# Nanobody mutations against a DUF86 domain-containing protein

The target was a DUF86 domain-containing protein from Actinomycetes. Its binding site was a mostly helical surface that mixed charged side chains with small hydrophobic patches. All structures and binding effects described here were predicted by computation, and none was measured.

Target sequence: MKVPDPYIIMALDAGRRVQRYTPESAEAFFESELIQDAICMRLQEMGENLSKIRQQFPDYYQAHHSESWHRLIGLRNVISHGYGDIDLNIVWRIASQHLSGVMQELETLQASSLPDL

Starting nanobody: QVQLQESGGGLVQAGGSLRLSCTTSGFTFSIGTYSWFRQAPGEEREFVGAIDGDDGYTDYADSVEGRFTISRDNAKNTFYLQMNSLKTEDTAVYYCARSPEYIYGGKSESFFDVWGQGTQVTVSS

Here is the predicted structure of the unmutated complex.
Amino acid sequence: MKVPDPYIIMALDAGRRVQRYTPESAEAFFESELIQDAICMRLQEMGENLSKIRQQFPDYYQAHHSESWHRLIGLRNVISHGYGDIDLNIVWRIASQHLSGVMQELETLQASSLPDL
Amino acid sequence: QVQLQESGGGLVQAGGSLRLSCTTSGFTFSIGTYSWFRQAPGEEREFVGAIDGDDGYTDYADSVEGRFTISRDNAKNTFYLQMNSLKTEDTAVYYCARSPEYIYGGKSESFFDVWGQGTQVTVSS
Repeated sequence: MKVPDPYIIMALDAGRRVQRYTPESAEAFFESELIQDAICMRLQEMGENLSKIRQQFPDYYQAHHSESWHRLIGLRNVISHGYGDIDLNIVWRIASQHLSGVMQELETLQASSLPDL
Repeated sequence: QVQLQESGGGLVQAGGSLRLSCTTSGFTFSIGTYSWFRQAPGEEREFVGAIDGDDGYTDYADSVEGRFTISRDNAKNTFYLQMNSLKTEDTAVYYCARSPEYIYGGKSESFFDVWGQGTQVTVSS
């Protein structure tokens, strides 16, 4: 039986890495291509797993997605297309301001999908 | 056949407003990203803003945010650019464009596979 749980788990794991990599200041983020690359890679991984939920569990996606899921899928499409075309201001805003809300949404979904034992 | 057609361009005084339309045909309107670009003389084509064809989420270039609004009318297969508080630097040829996938955080014209012919907007002082 196919379930979305593995994709939720992988998105959570990627998101926790973004949280670890995100510096306290925008200055530190914009001065380090290494930090930028690391965060983009993990955000791409988050978006990839949310995209798989959208593709494989469309009813589940429609019932539970937020605007942030849609944005992460869209960002993943940009990162995959051409790394030089990424708007790093948007990456910073996601990592520093919006990610914690998305993580809480995914954690809530993971908890509510526990089996009826 | 996939086509886009702009209309609504013209001459307007600074501080004024203008509404552009882009009529689409030949593809599923709810899938993809629908965008406005502009090109001033001697400049490269630049992103103005976009609307997601599925859920209507919009995104704008910093230079136009707060002044321009993108909207769509699914029954007419048309999306719009409402331009308010126009400035002389908004003078350009405006193009509508479509990408078959949703994009966020990307503004390059390389994401877009279908383009309109363009409509001239001239803002006089």

Residues are numbered sequentially along each chain, without an antibody numbering scheme. The nanobody's CDR2 loop initially faced target Arg54, Glu67, His70 and Arg71, while CDR3 covered a stretch from target His70 to Ile94. Each step mutated the incumbent, meaning the best design so far, and was compared with it. All mutations were in the binder.

## Step 1: Y102P

Y102P, in CDR3, was predicted to weaken binding and was not kept. Binder Tyr102 had rested against target His70 and Gly74, with a backbone hydrogen bond to target Asn77. The variant could not be placed reliably. Proline lacks an amide hydrogen and restricts the backbone, so it may have disturbed the loop as well as removing the aromatic ring.

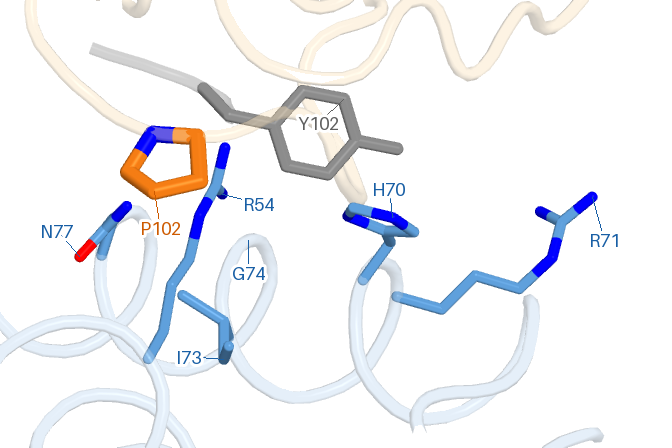
Y102P near target His70, Gly74 and Asn77, with the old side chain in gray, the new one in orange and target residues in blue. In every panel, a dashed line is a polar contact in that particular model; a bond that most other predictions lack is treated as absent in the text.

## Step 2: I103N

I103N came out behind the starting design in the prediction. Binder Ile103, in CDR3, had made a hydrophobic contact with target Val78. No dependable pose emerged for asparagine, but a polar amide would plausibly be a poor partner for valine's methyl groups.

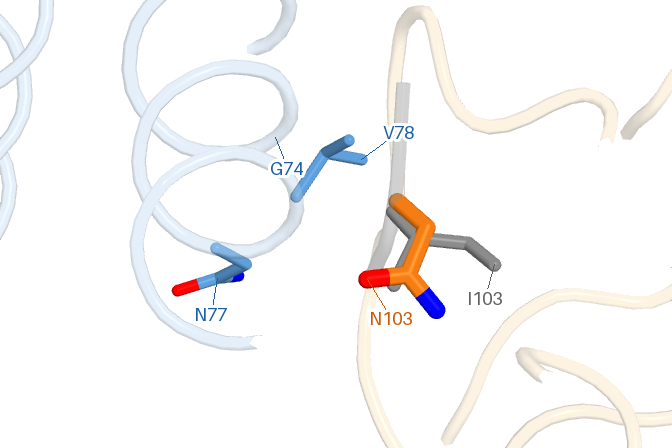
I103N beside target Gly74, Asn77 and Val78.

## Step 3: E101I

With E101I, the modelled interaction got weaker, and the incumbent stayed. Binder Glu101, also in CDR3, had lain against target Asn77. A branched hydrocarbon may have suited that polar neighbour less well, although the variant's own contacts were uncertain.

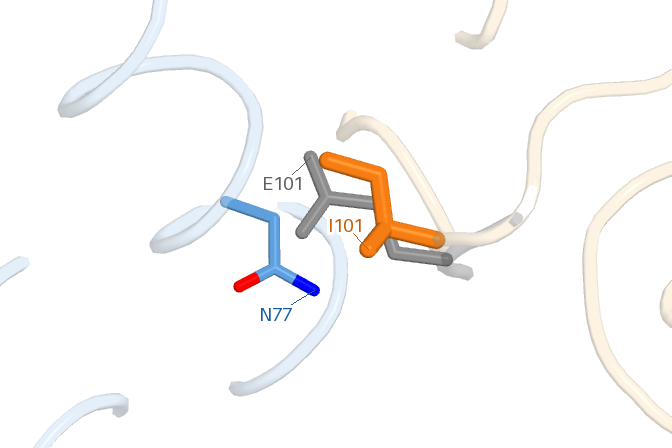
E101I laid onto the earlier design's pose, next to target Asn77.

## Step 4: G106M

G106M gave a poorer predicted binder and was dropped. Gly106 in CDR3 had only grazed target Val78 and Asp85. Sparse contact need not mean spare room, because glycine often permits a tight turn. Methionine may have crowded or reshaped the loop, but there was no trustworthy pose to confirm this.

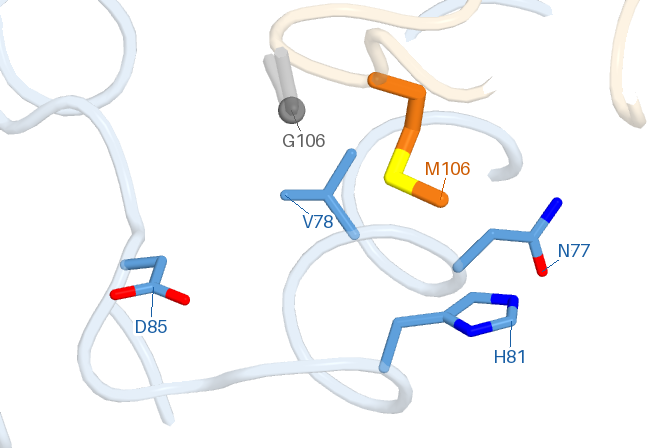
G106M among target Asn77, Val78, His81 and Asp85.

## Step 5: Y102T

Y102T was expected to reduce affinity, so the tyrosine stayed. Unlike proline, threonine has an ordinary backbone and could in principle have kept the hydrogen bond to target Asn77. Its placement was unresolved, but it probably gave up the ring's packing against target His70 and Gly74 with nothing in return.

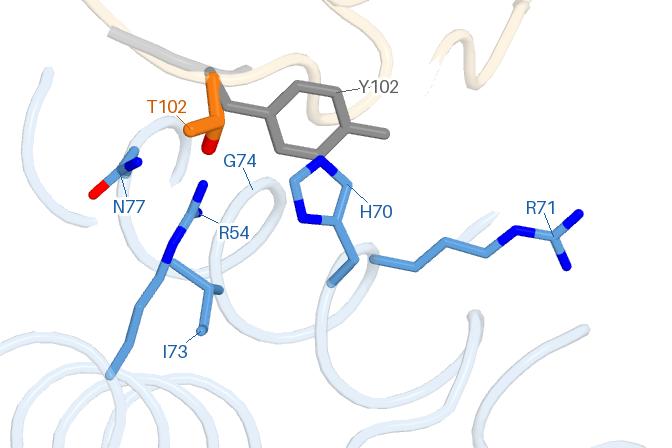
Y102T overlaid on the earlier design's pose, near target His70, Gly74 and Asn77.

## Step 6: Y104W

The prediction put Y104W behind the incumbent. Tyr104 in CDR3 had nestled among target Arg71, Gly74, Leu75, Ile90 and Ile94, its backbone hydrogen-bonded to that of Gly74. Tryptophan is also aromatic, but its larger ring may not have fitted these close surroundings. The variant yielded no reliable geometry.

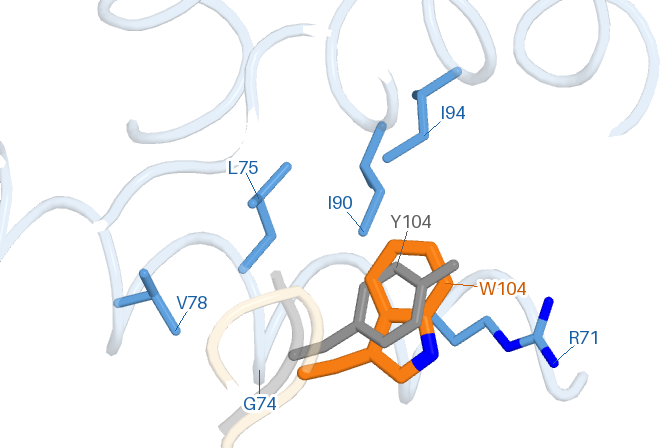
Y104W surrounded by target Arg71, Gly74, Leu75, Val78, Ile90 and Ile94.

## Step 7: Y57A + I103F

Together, Y57A + I103F were predicted to weaken binding, and neither was kept. Tyr57 in CDR2 had touched target Glu67 and Arg71 and hydrogen-bonded to the latter, while binder Ile103 had met target Val78. Alanine removed both ring and hydroxyl, and phenylalanine added bulk in CDR3. Either could have been responsible, and the pose was too uncertain to say more.

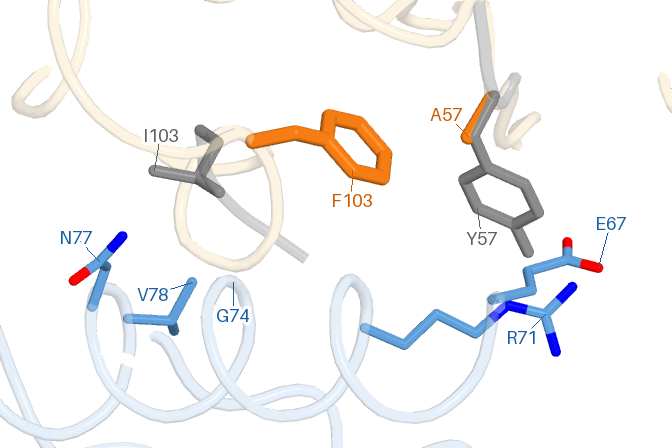
Y57A + I103F laid onto the earlier design's pose, with target Glu67, Arg71 and Val78.

## Step 8: D54L + G106E

The modelled interaction got weaker with D54L + G106E, leaving the start in place. Leucine could not reproduce the salt bridge from Asp54 in CDR2 to target Arg54. Glutamate at binder position 106 may have brought bulk and negative charge near target Asp85. The new contacts were undetermined, and the two effects could not be separated.

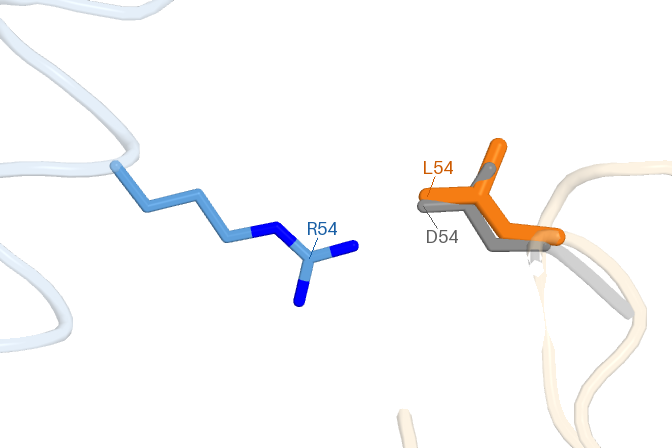
D54L overlaid on the earlier design's pose, beside target Arg54.

## Step 9: G105S

G105S was a poorer predicted binder and was set aside. Gly105 in CDR3 had formed a backbone-to-backbone hydrogen bond with target Asp87. Such a close approach may have left no room even for serine, or required angles that favor glycine, though the variant could not be positioned with confidence.

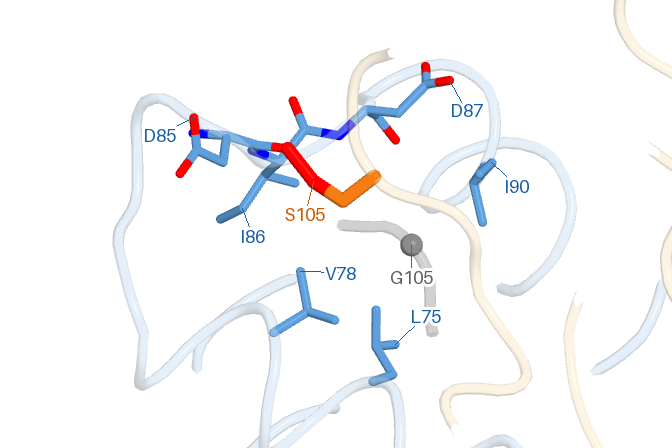
G105S near target Asp85, Ile86, Asp87 and Ile90.

## Step 10: D54R

D54R was predicted to strengthen binding, and this variant became the incumbent. The salt bridge to target Arg54 gave way to packing between two arginines, with their positive charges close together. Elsewhere, binder Asp52 lost its hydrogen bond to target His70, and binder Asp59 came near the similarly charged target Glu67. Arginines can stack through their flat guanidinium groups, but these mostly unfavorable-looking changes did not explain the gain.

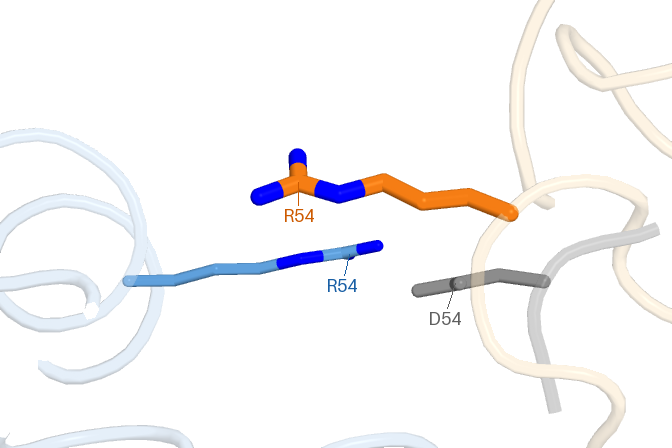
Binder mutation D54R opposite target Arg54.

## Step 11: E101D + F111K

E101D + F111K came out far behind in the prediction and was discarded. Phe111 in CDR3 had covered target Val78, His81 and Asp85, and binder Glu101 had reached target Asn77. Replacing a broad ring with a flexible, charged chain probably sacrificed packing, while the shorter aspartate may have fallen short of its partner. No credible pose was obtained, and neither mutation was tested alone.

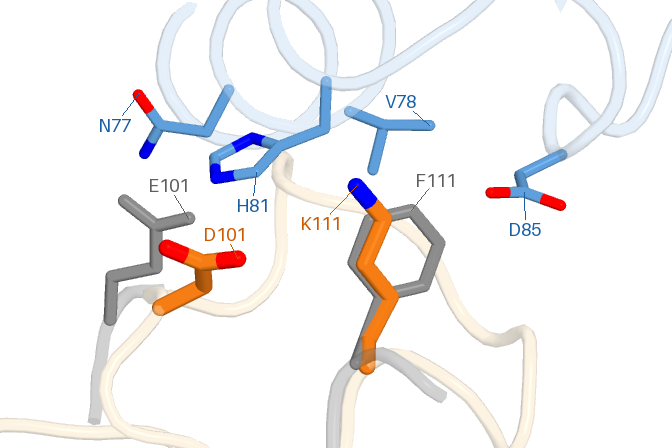
E101D + F111K laid onto the earlier design's pose, with target Asn77, Val78, His81 and Asp85.

## Step 12: D55E

D55E, in CDR2, was expected to enhance affinity and was carried forward with D54R. In the incumbent, binder Asp55 had formed a salt bridge with target Arg54 and leaned on target His70. Glutamate kept only the histidine contact, and binder Tyr57 lost its packing against target His65.

However, binder Asp52 regained its hydrogen bond to target His70, and binder Asp59 no longer sat close to target Glu67. The extra methylene may therefore have helped indirectly, by letting the loop settle differently.

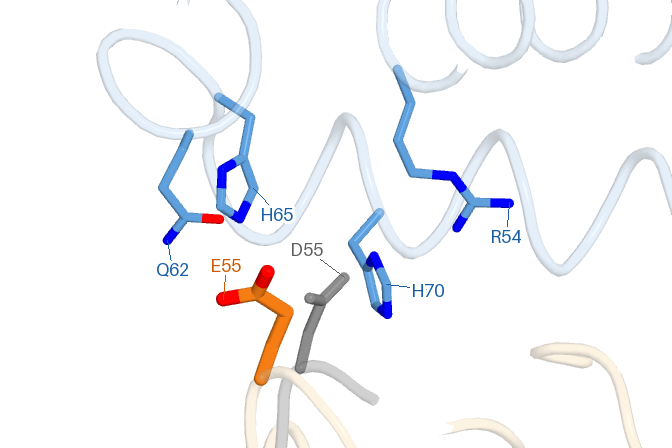
D55E with target Arg54, Gln62, His65 and His70.

## Step 13: R54S

R54S left predicted binding about the same, so arginine was retained. By now binder Arg54 only brushed target Gln62, and serine made similarly marginal contact with target His70. Binder Glu101 gained a hydrogen bond to target His81 without a clear net benefit. The tie suggested that the gain in step 10 owed more to removing aspartate than to anything specific to arginine.

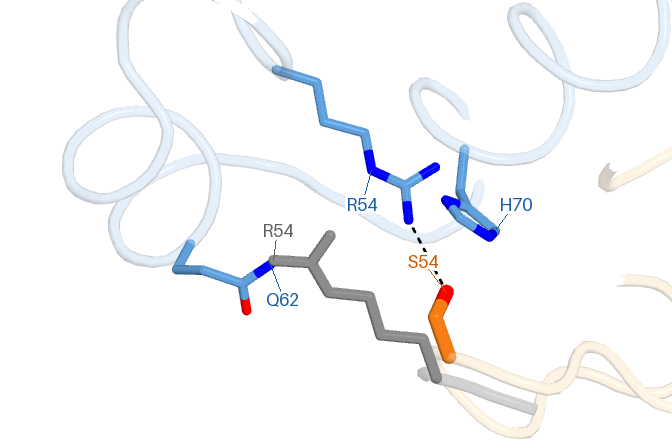
Binder mutation R54S near target Arg54, Gln62 and His70.

## Step 14: E55D + Y57F

E55D + Y57F weakened the modelled interaction and was not adopted. Either acid at binder position 55 lay against target His70. Binder Tyr57 had hydrogen-bonded to target His65 and contacted target Glu67 and His70, whereas phenylalanine, lacking the hydroxyl, rested on target Arg71 instead. That loss may have mattered, but E55D also reversed the gain of step 12 and could have accounted for the decline itself.

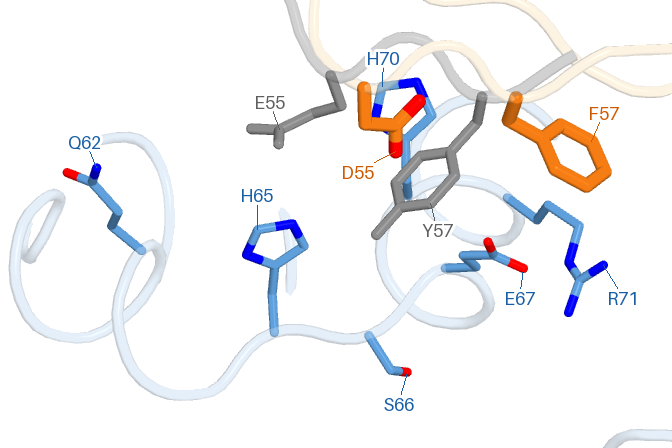
E55D + Y57F alongside target His65, Glu67, His70 and Arg71.

## Step 15: Y102D + S110K

Y102D + S110K was predicted to strengthen binding greatly, and both CDR3 mutations joined the incumbent. Binder Asp102 gave up tyrosine's contact with target Gly74 but kept the packing on target His70 and the backbone hydrogen bond to target Asn77. It also added a salt bridge to target Arg54. Binder Ser110 had scarcely reached target Asp85, whereas lysine lay against it and formed another salt bridge.

Elsewhere, binder Arg54 returned to target Arg54, binder Glu55 shifted from target His70 to His65, and binder Tyr104 lost touch with target Ile94. Charge pairing was the likeliest source of the gain, though neither mutation could be credited alone. It would also explain why losing Tyr102 was tolerated here, since proline and threonine had offered no charge in exchange.

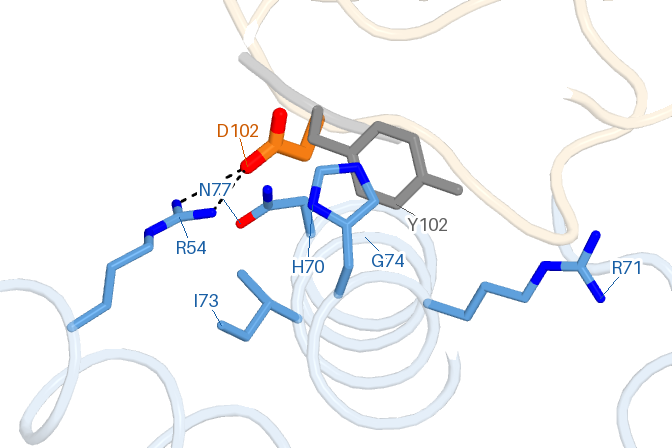
Y102D near target Arg54, His70, Gly74 and Asn77.

## Step 16: R54Y

R54Y was expected to reduce affinity, and the incumbent stood. Binder Arg54 had lain against target Arg54 despite their like charges, while tyrosine settled against target Tyr61, His65 and His70. Binder Glu101 gained contact with target Asn77, but Asp62 in the binder's framework lost its salt bridge to target Arg93. That distant loss may have outweighed the new aromatic packing.

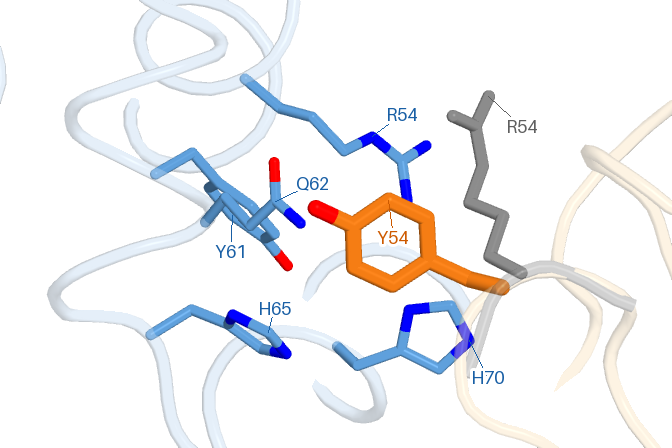
Binder mutation R54Y among target Arg54, Tyr61, His65 and His70.

## The resulting design

The best design overall carried D54R + D55E + Y102D + S110K. It was a far better predicted binder than the start, and its interface was modelled with confidence.

Final nanobody: QVQLQESGGGLVQAGGSLRLSCTTSGFTFSIGTYSWFRQAPGEEREFVGAIDGREGYTDYADSVEGRFTISRDNAKNTFYLQMNSLKTEDTAVYYCARSPEDIYGGKSEKFFDVWGQGTQVTVSS

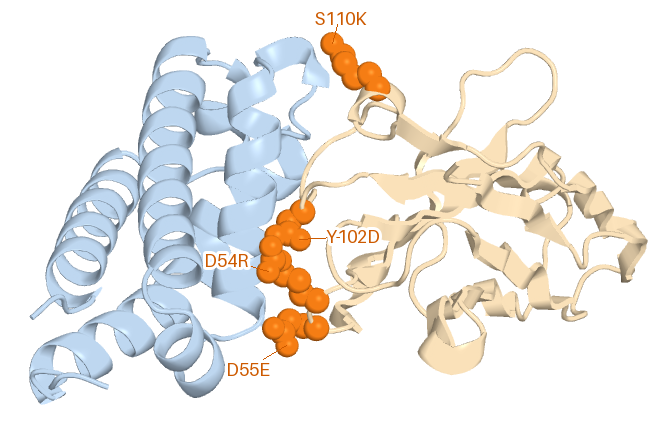
The whole final complex, with the target in pale blue, the binder in pale orange and side chains that differ from the start as orange spheres.

## What this target wants from a binder

The predictions favored a closely fitting CDR3 flanked by complementary charges. Binder Tyr104 sat against target Arg71, Gly74 and Ile90, binder Gly105 bonded to the backbone of target Asp87, and binder Phe111 covered target Val78 and His81. Around this core, an acid at binder position 102 and a base at 110, introduced together, paired with target Arg54 and Asp85.

In CDR2, the predictions preferred glutamate to aspartate at position 55, with binder Asp52 and Tyr57 hydrogen-bonding to target His70 and His65, respectively. At binder position 54, arginine did better than aspartate or tyrosine, and serine matched it in the one background tested.

They disfavored a larger ring at binder position 104, replacement of the glycines at 105 and 106, isoleucine at 101, asparagine at 103, and proline or threonine at 102. Removing the rings at 57 and 111 also looked risky, although that evidence came only from paired mutations.